A binder for this site has to cover exposed hydrophobic side chains while accommodating the many carboxylates beside them, which are costly to bury without a polar partner. The target is a response regulator receiver domain-containing protein from the Rhizobium/Agrobacterium group, and the binder is a helical minibinder of 73 residues.

Target: MFAPILLLEDQPFIALDLEEVLDESGHPNHVTFTTCVEASEWLEVNTPSLAIVDPRLSDGMCTVVVRRLSELAVPFIVYSGEGESLRAAEPAFASGHLLGKPALPDEMIAAVTRALNPV

Starting binder: DLYEYYKEIRKNHRVTPRPGGGGLSVEEYKEEFRSMSNDELWYEHIDLLKLGVKNYSEEYKRALYEVLFERFR

Predicted starting complex, target first:
């Protein structure tokens, strides 16, 4: 409710797309980082309600970030163009919901809603 | 900075009513979008989100996002 949605995305247009989709769907409270290091530092003192994570950012693979999210029991969406090959290479991402780029706004909103309202 | 440029464009862009879709295939829409400049394509994206996805066909949305991700990857 007051906890922001965490976005990890270093491609400018993709980050803007995600932010606008969230804004227009009633999720205006979000924070975006373009590096795994910045996100890791933020997670030391903050807990988001949900994270949308590009697993590969400018400073490498965000394995540390998704391990921290799992420790915090924060749901996360793995937003990737790599698909299933990512799961084979990095088991830590398997706890997240995989969503392939490009996701249409409807698809992203459905994934966000499901993540925030697990059954 | 491309992020700040396109974020600023969104602030100043006036929404233009769209037909909302119908009648074209994904490939026909992609031909139209591929003929657009980067700014024009981004205006289409802004309008889609501000007017609401329910006003657009699945073919329109798919074509737009495929071209956006091809162009701005």
């Amino acid at each position: 409710m007051f906890a922001p949605i965490l976005l990890l995305e270093d491609q400018p247009f993709i980050a803007l797309d995600l932010e606008e989709v969230l804004d227009e769907s009633g999720h205006p409270n979000h924070v975006t980082f373009t590096t795994c290091v910045e996100a890791s530092e933020w997670l030391e003192v903050n807990t988001p309600s949900l994270a949308i994570v590009d697993p590969r950012l400018s400073d490498g693979m965000c394995t540390v970030v998704v391990r921290r999210l799992s420790e915090l029991a924060v749901p996360f969406i793995v937003y990737s163009g790599e698909g299933e090959s990512l799961r084979a290479a990095e088991p830590a991402f398997a706890s997240g919901h995989l969503l392939g780029k490009p996701a249409l706004p409807d698809e992203m909103i459905a994934a966000v809603t499901r993540a925030l309202n697990p059954v | 900075d491309l992020y700040e440029y396109y974020k600023e464009i969104r602030k100043n862009h006036r929404v233009t009513p769209r037909p909302g879709g119908g009648g074209l295939s994904v490939e026909e829409y992609k031909e139209e979008f591929r003929s657009m400049s980067n700014d024009e394509l981004w205006y289409e994206h802004i309008d889609l989100l501000k007017l609401g996805v329910k006003n657009y066909s699945e073919e329109y949305k798919r074509a737009l996002y495929e071209v956006l991700f091809e162009r701005f990857r």

All structures and effects on binding described here are computed predictions, with no experiment behind them. Each candidate is made from the incumbent, the best design so far, and compared with it. Substituted residues belong to the binder, and their contact partners to the target.

## Candidate 1

Q: Binder Tyr3 touches target Pro12 and Leu16 and hydrogen-bonds to Glu19, Arg10 pairs with Glu20 and Glu24, and Phe69 covers Ile14, Lys101 and Pro102. What follows from Tyr3Asn, Arg10Lys and Phe69Val?

A: The model finds binding less likely. Asn3 only grazes Leu16, Lys10 keeps just Glu20, and Val69 meets Phe13 and Pro102. Smaller side chains plausibly cover the hydrophobic surface less well, though no substitution is isolated.

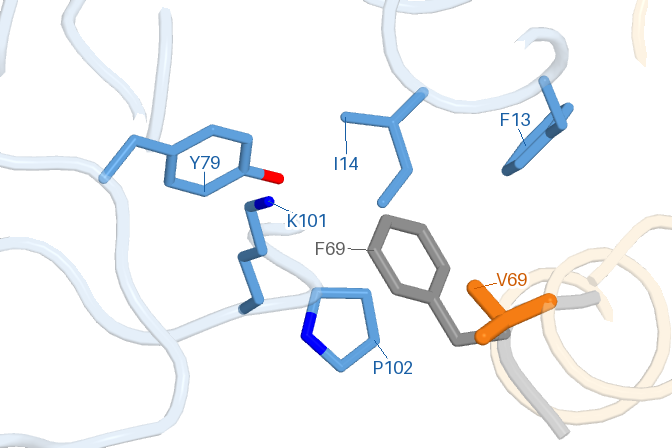
Phe69Val near target Phe13, Ile14 and Pro102, with the old side chain gray, the new one orange and target residues blue. These views use one predicted model apiece and draw its polar contacts as dashes; a bond that most other predictions lack is treated as absent in the text.

## Candidate 2

Q: Leu2 rests on target Phe13, while His45 in helix 3 and Tyr65 in helix 4 both hydrogen-bond to Asp17. How do Leu2Tyr, His45Asn and Tyr65Phe fare?

A: This candidate is far less likely to bind, by the model. Tyr2 adds a bond to the Phe13 backbone and Asn45 still bonds to Asp17, but Phe65 leaves that carboxylate. The missing hydroxyl may contribute.

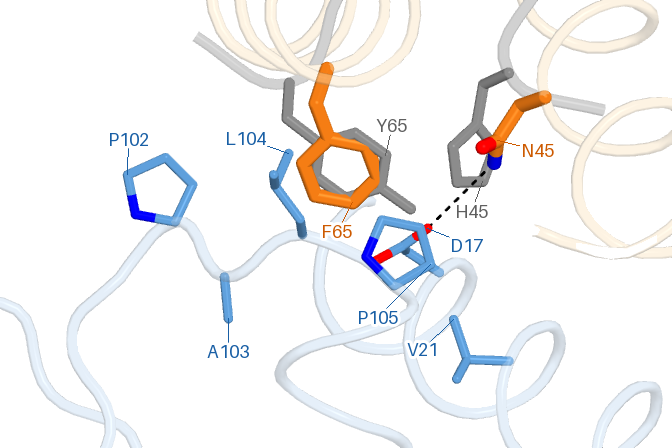
Tyr65Phe and His45Asn with target Asp17, Leu104 and Pro105.

## Candidate 3

Q: Tyr3 in helix 1 bonds to target Glu19, and Phe69 in helix 4 spans Ile14, Lys101 and Pro102. What about Tyr3His with Phe69Val?

A: Binding is predicted to be less likely. His3 preserves the bond and the contacts with Pro12 and Leu16, whereas Val69 reaches only Pro102. That points toward the short valine.

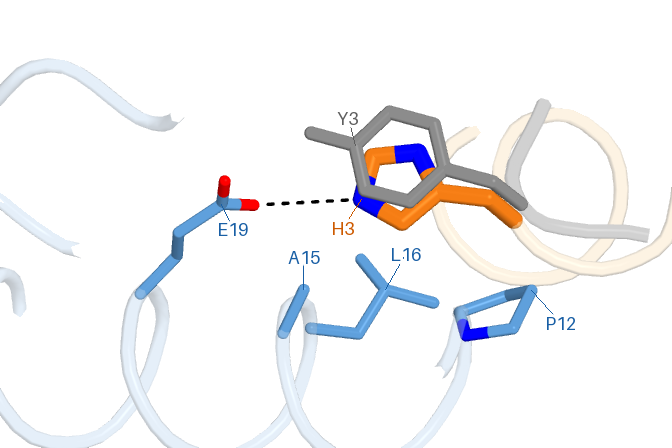
Tyr3His with target Pro12, Leu16 and Glu19.

## Candidate 4

Q: Arg10Lys alters the partner of target Glu20 and Glu24, and Phe69Leu the ring over Ile14, Lys101 and Pro102. What happens?

A: The modelled chance of binding is about the same, and the incumbent stays. Lys10 pairs with Glu20 alone and Leu69 holds Ile14. The Glu24 salt bridge and the aromatic ring both appear dispensable.

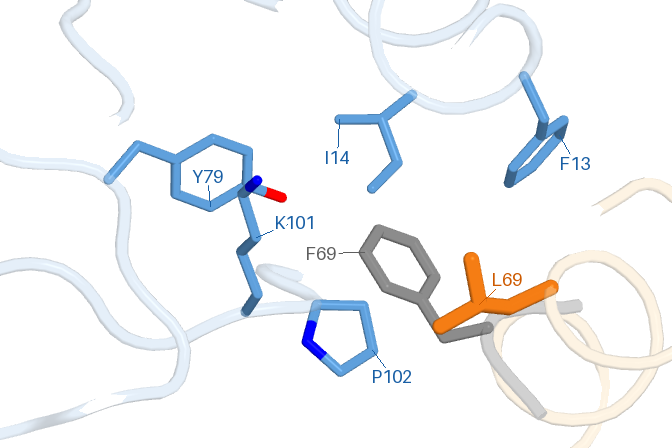
Phe69Leu with target Ile14, Lys101 and Pro102.

## Candidate 5

Q: Leu49 in helix 3 lies against target Glu20, Val21 and Pro105, Tyr65 bonds to Asp17, and loop residue Phe72 touches Phe13. What do Leu49Ile, Tyr65Phe and Phe72Tyr do?

A: They make binding less likely in the model. Ile49 trades Val21 for Glu24 and Phe65 cannot bond to Asp17, although the Tyr72 backbone bonds to Gln11. Either loss could be responsible.

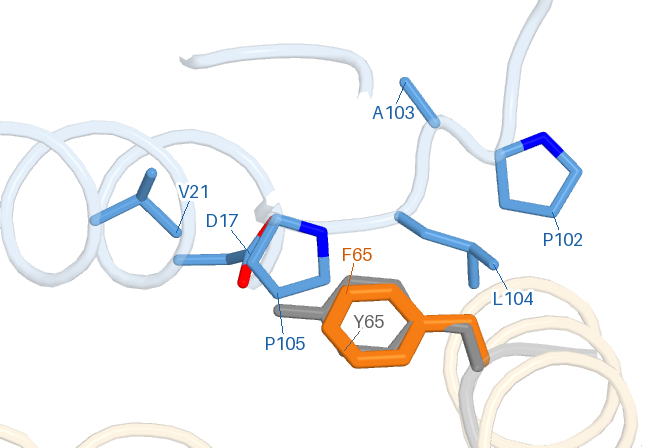
Tyr65Phe with target Asp17, Leu104 and Pro105.

## Candidate 6

Q: His45 bonds to target Asp17, and Phe69 covers Ile14, Lys101 and Pro102. How does His45Tyr with Phe69Val compare?

A: Predicted binding becomes far less likely. The binder cannot be placed reliably, so contacts offer no explanation. Tyrosine may be too bulky beside Asp17, adding to any cost of valine.

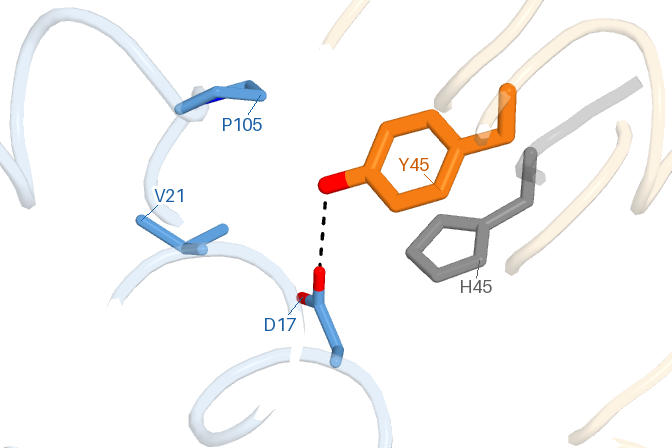
His45Tyr with target Asp17, Val21 and Pro105.

## Candidate 7

Q: Tyr3 contacts target Pro12, Leu16 and Glu19, Arg62 in helix 4 brushes Leu104, and Phe72 meets Phe13. What comes of Tyr3Lys, Arg62Met and Phe72Ile?

A: The candidate is about as likely to bind, by the model, and is not kept. Lys3 touches Leu16 and pairs with Glu19, Met62 remains peripheral, and Ile72 contacts Gln11, Phe13 and Ile14. These gains may offset losing Pro12.

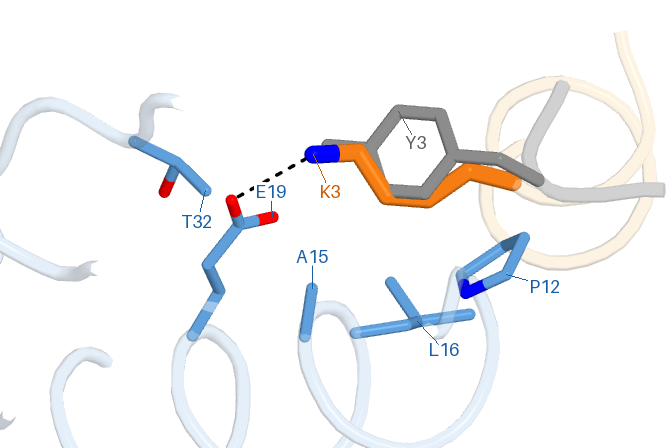
Tyr3Lys with target Pro12, Leu16 and Glu19.

## Candidate 8

Q: Arg10 pairs with target Glu20 and Glu24, while Glu58 in helix 4 sits near the like charge of Asp106. What is the effect of Arg10Leu and Glu58Asp?

A: The prediction hardly moves, so the incumbent remains. Leu10 leans on Glu20 and Asp58 makes no steady contact. Binder Lys50 now pairs with both glutamates, perhaps standing in for the arginine.

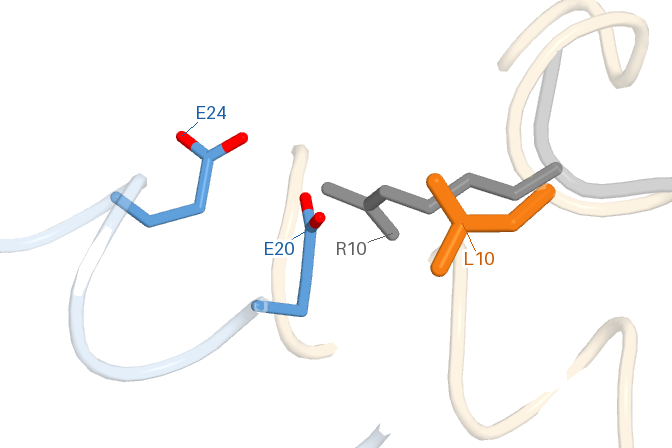
Arg10Leu with target Glu20 and Glu24.

## Candidate 9

Q: Loop residue Val53 touches target Pro105 and Asp106, and Phe69 covers Ile14, Lys101 and Pro102. Where do Val53Pro and Phe69His lead?

A: Binding is modelled as about equally likely, and neither is carried forward. Pro53 keeps both contacts, and His69 retains Ile14 and Pro102. Like leucine, histidine may suffice because it reaches Ile14.

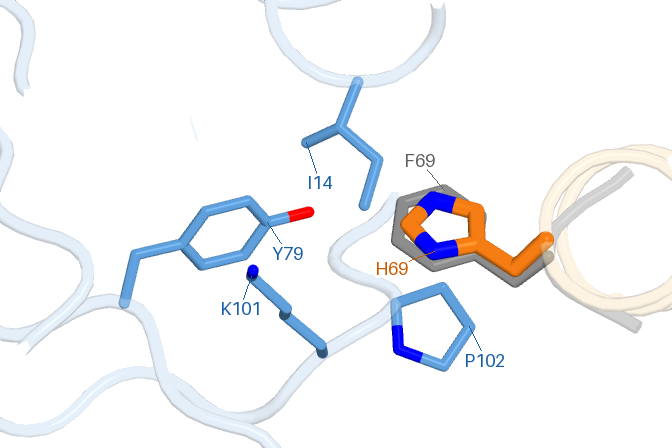
Phe69His with target Ile14, Lys101 and Pro102.

## Candidate 10

Q: Tyr6 in helix 1 touches target Phe13, while the partners of Leu49 and Phe69 include Val21 and Ile14, respectively. What about Tyr6Lys, Leu49Arg and Phe69Asp?

A: By the model, binding is far less likely, and no dependable arrangement emerges. Placing charges against hydrophobic surface probably costs too much lost hydration, but the blame cannot be divided.

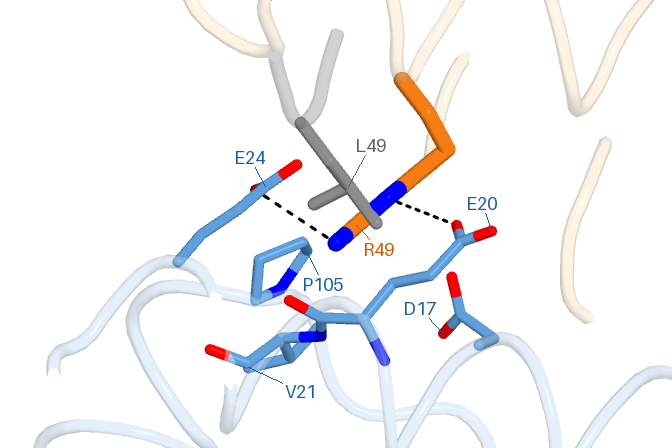
Leu49Arg with target Glu20, Val21 and Pro105.

## Candidate 11

Q: Arg10 in helix 1 forms salt bridges with target Glu20 and Glu24, and terminal Arg73 skims Gln11. How do Arg10Tyr and Arg73Gln fare?

A: This candidate is more likely to bind, by the model, and becomes the incumbent. Tyr10 lies against both glutamates and hydrogen-bonds to Glu24, while Gln73 scarcely reaches the target. A ring offering both surface and a donor seems the likelier cause.

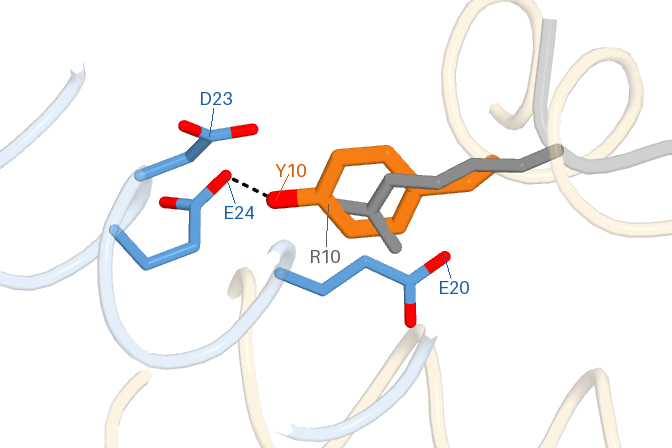
Arg10Tyr with target Glu20, Asp23 and Glu24.

## Candidate 12

Q: Tyr3 touches target Pro12 and Leu16 and bonds to Glu19, Glu44 in helix 3 has no steady partner, and His45 bonds to Asp17. What follows from Tyr3Ile, Glu44Ser and His45Arg?

A: The predicted likelihood of binding rises, and all three are carried forward. Ile3 meets Pro12 and Phe13, Ser44 stays uninvolved, and Arg45 forms salt bridges with Asp17 and Glu20. A long cation serving both acids plausibly helps, though it is not tested alone.

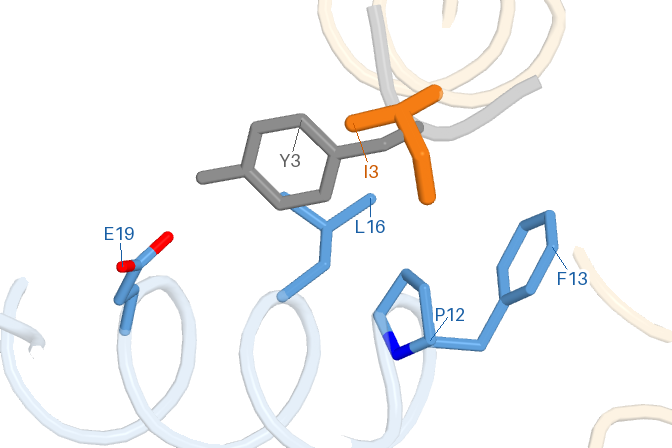
Tyr3Ile with target Pro12, Phe13, Leu16 and Glu19.

## Candidate 13

Q: Arg45 pairs with target Asp17 and Glu20, and Leu49 sits against Glu20, Val21 and Pro105. What do Arg45Ala and Leu49Phe do?

A: They leave the design far less likely to bind in the model, with no trustworthy placement. Alanine cannot form salt bridges, and phenylalanine may crowd the space leucine fills.

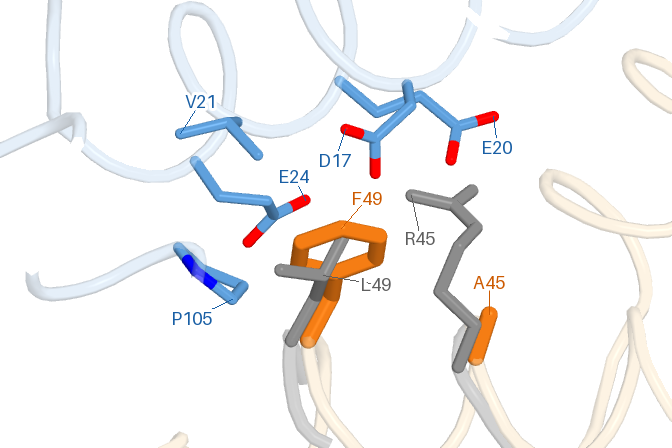
Leu49Phe and Arg45Ala with target Asp17, Glu20, Val21 and Pro105.

## Candidate 14

Q: Leu2 touches target Phe13, and Tyr65 bonds to Asp17 while covering Pro102, Leu104 and Pro105. What results from Leu2Phe and Tyr65Met?

A: The model makes binding far less likely. Phe2 keeps Phe13, and Met65 keeps the hydrophobic partners but loses Asp17. This again suggests that the hydroxyl matters, although position 2 may share the cost.

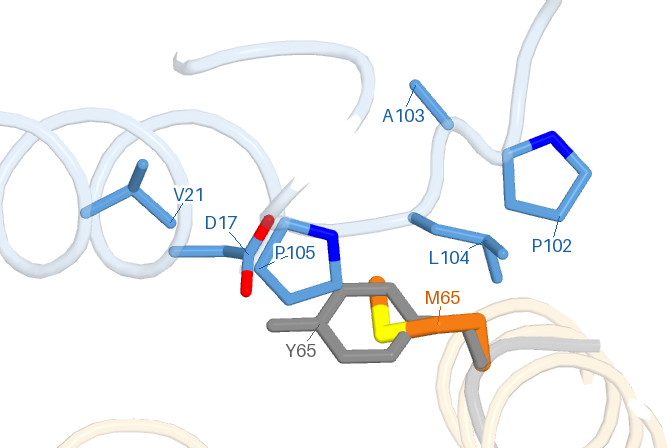
Tyr65Met with target Asp17, Pro102, Leu104 and Pro105.

## Candidate 15

Q: In this incumbent, Arg62 touches target Leu104, bonds to the Pro102 backbone and pairs with Glu107. Leu2 meets Phe13, and Gln73 grazes Gln11. What about Leu2Lys, Arg62Leu and Gln73Leu?

A: Binding is computed to be far less likely. Leu73 gains Gln11 and Ile14, but Lys2 nearly leaves Phe13 and Leu62 keeps only Leu104. Arg62 now has polar contacts to lose, which could explain why methionine is tolerated earlier. The change at position 2 is also suspect.

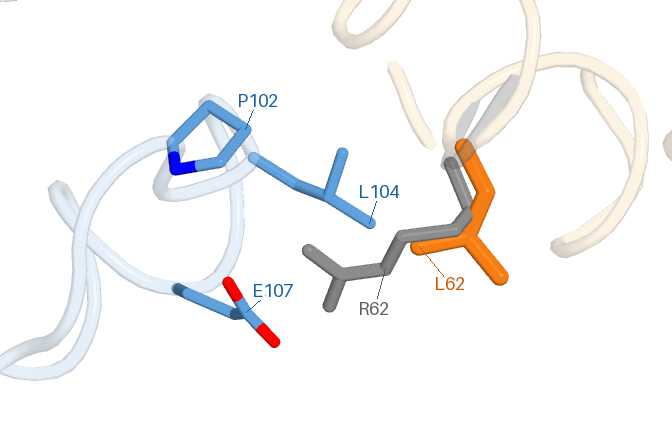
Arg62Leu with target Pro102, Leu104 and Glu107.

## Candidate 16

Q: Trp42 in helix 3 covers target Phe13 and Leu16, and Val53 touches Pro105 and Asp106. How do Trp42Met and Val53Pro compare?

A: The design is more likely to bind, by the model, and replaces the incumbent. Met42 keeps only Phe13, and Pro53 only Asp106. Target Phe13 exchanges binder Leu2, Ile3 and Tyr6 for Arg45, Leu68 and Phe69. Flexible methionine may allow this repacking, though the contacts do not settle the cause.

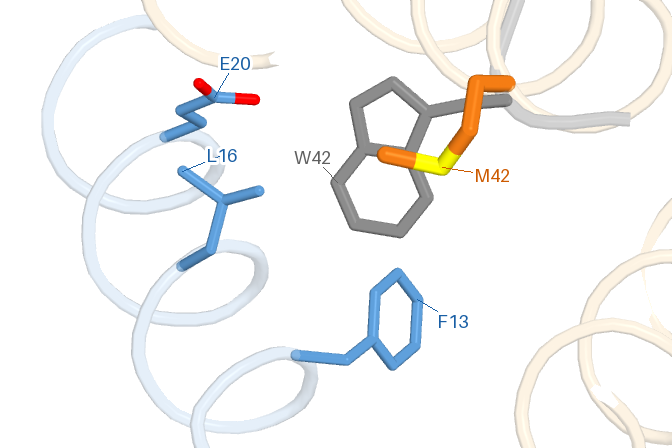
Trp42Met with target Phe13, Leu16 and Glu20.

## What the target wants

Candidate 16 is the best overall, predicted to be far more likely to bind than the start, with a confidently modelled interface. It carries Tyr3Ile, Arg10Tyr, Trp42Met, Glu44Ser, His45Arg, Val53Pro and Arg73Gln.

Final binder: DLIEYYKEIYKNHRVTPRPGGGGLSVEEYKEEFRSMSNDELMYSRIDLLKLGPKNYSEEYKRALYEVLFERFQ

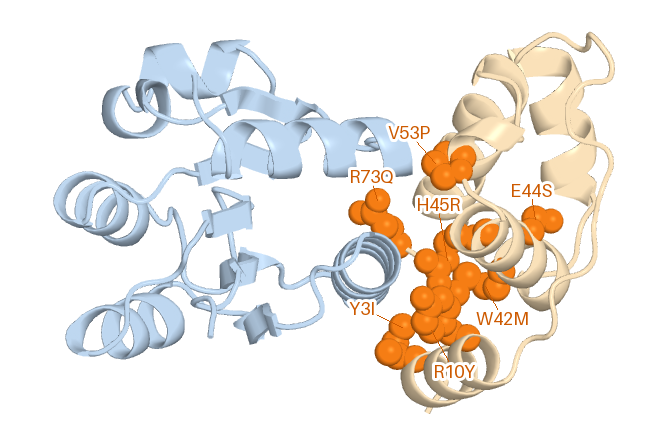
The final complex, with the target pale blue, the binder pale orange and side chains that differ from the start as orange spheres.

The predictions favor donors and cations facing the target's acids: binder Arg45 for Asp17 and Glu20, Tyr65 for Asp17, Tyr10 for Glu24 and Arg62 for Glu107. Alongside them, they favor Leu49 against target Val21 and Pro105, Met42 among hydrophobic side chains around Phe13, and a residue at binder position 69 that reaches Ile14.

Because the substitutions come in groups, each preference is an inference. The predictions argue against replacing binder Tyr65, Leu49 or an engaged Arg62, against asparagine, tyrosine or alanine at 45, and against valine or aspartate at 69. They also favor leaving binder Leu2 alone, since every change there accompanies a large setback, although its contacts do not explain why.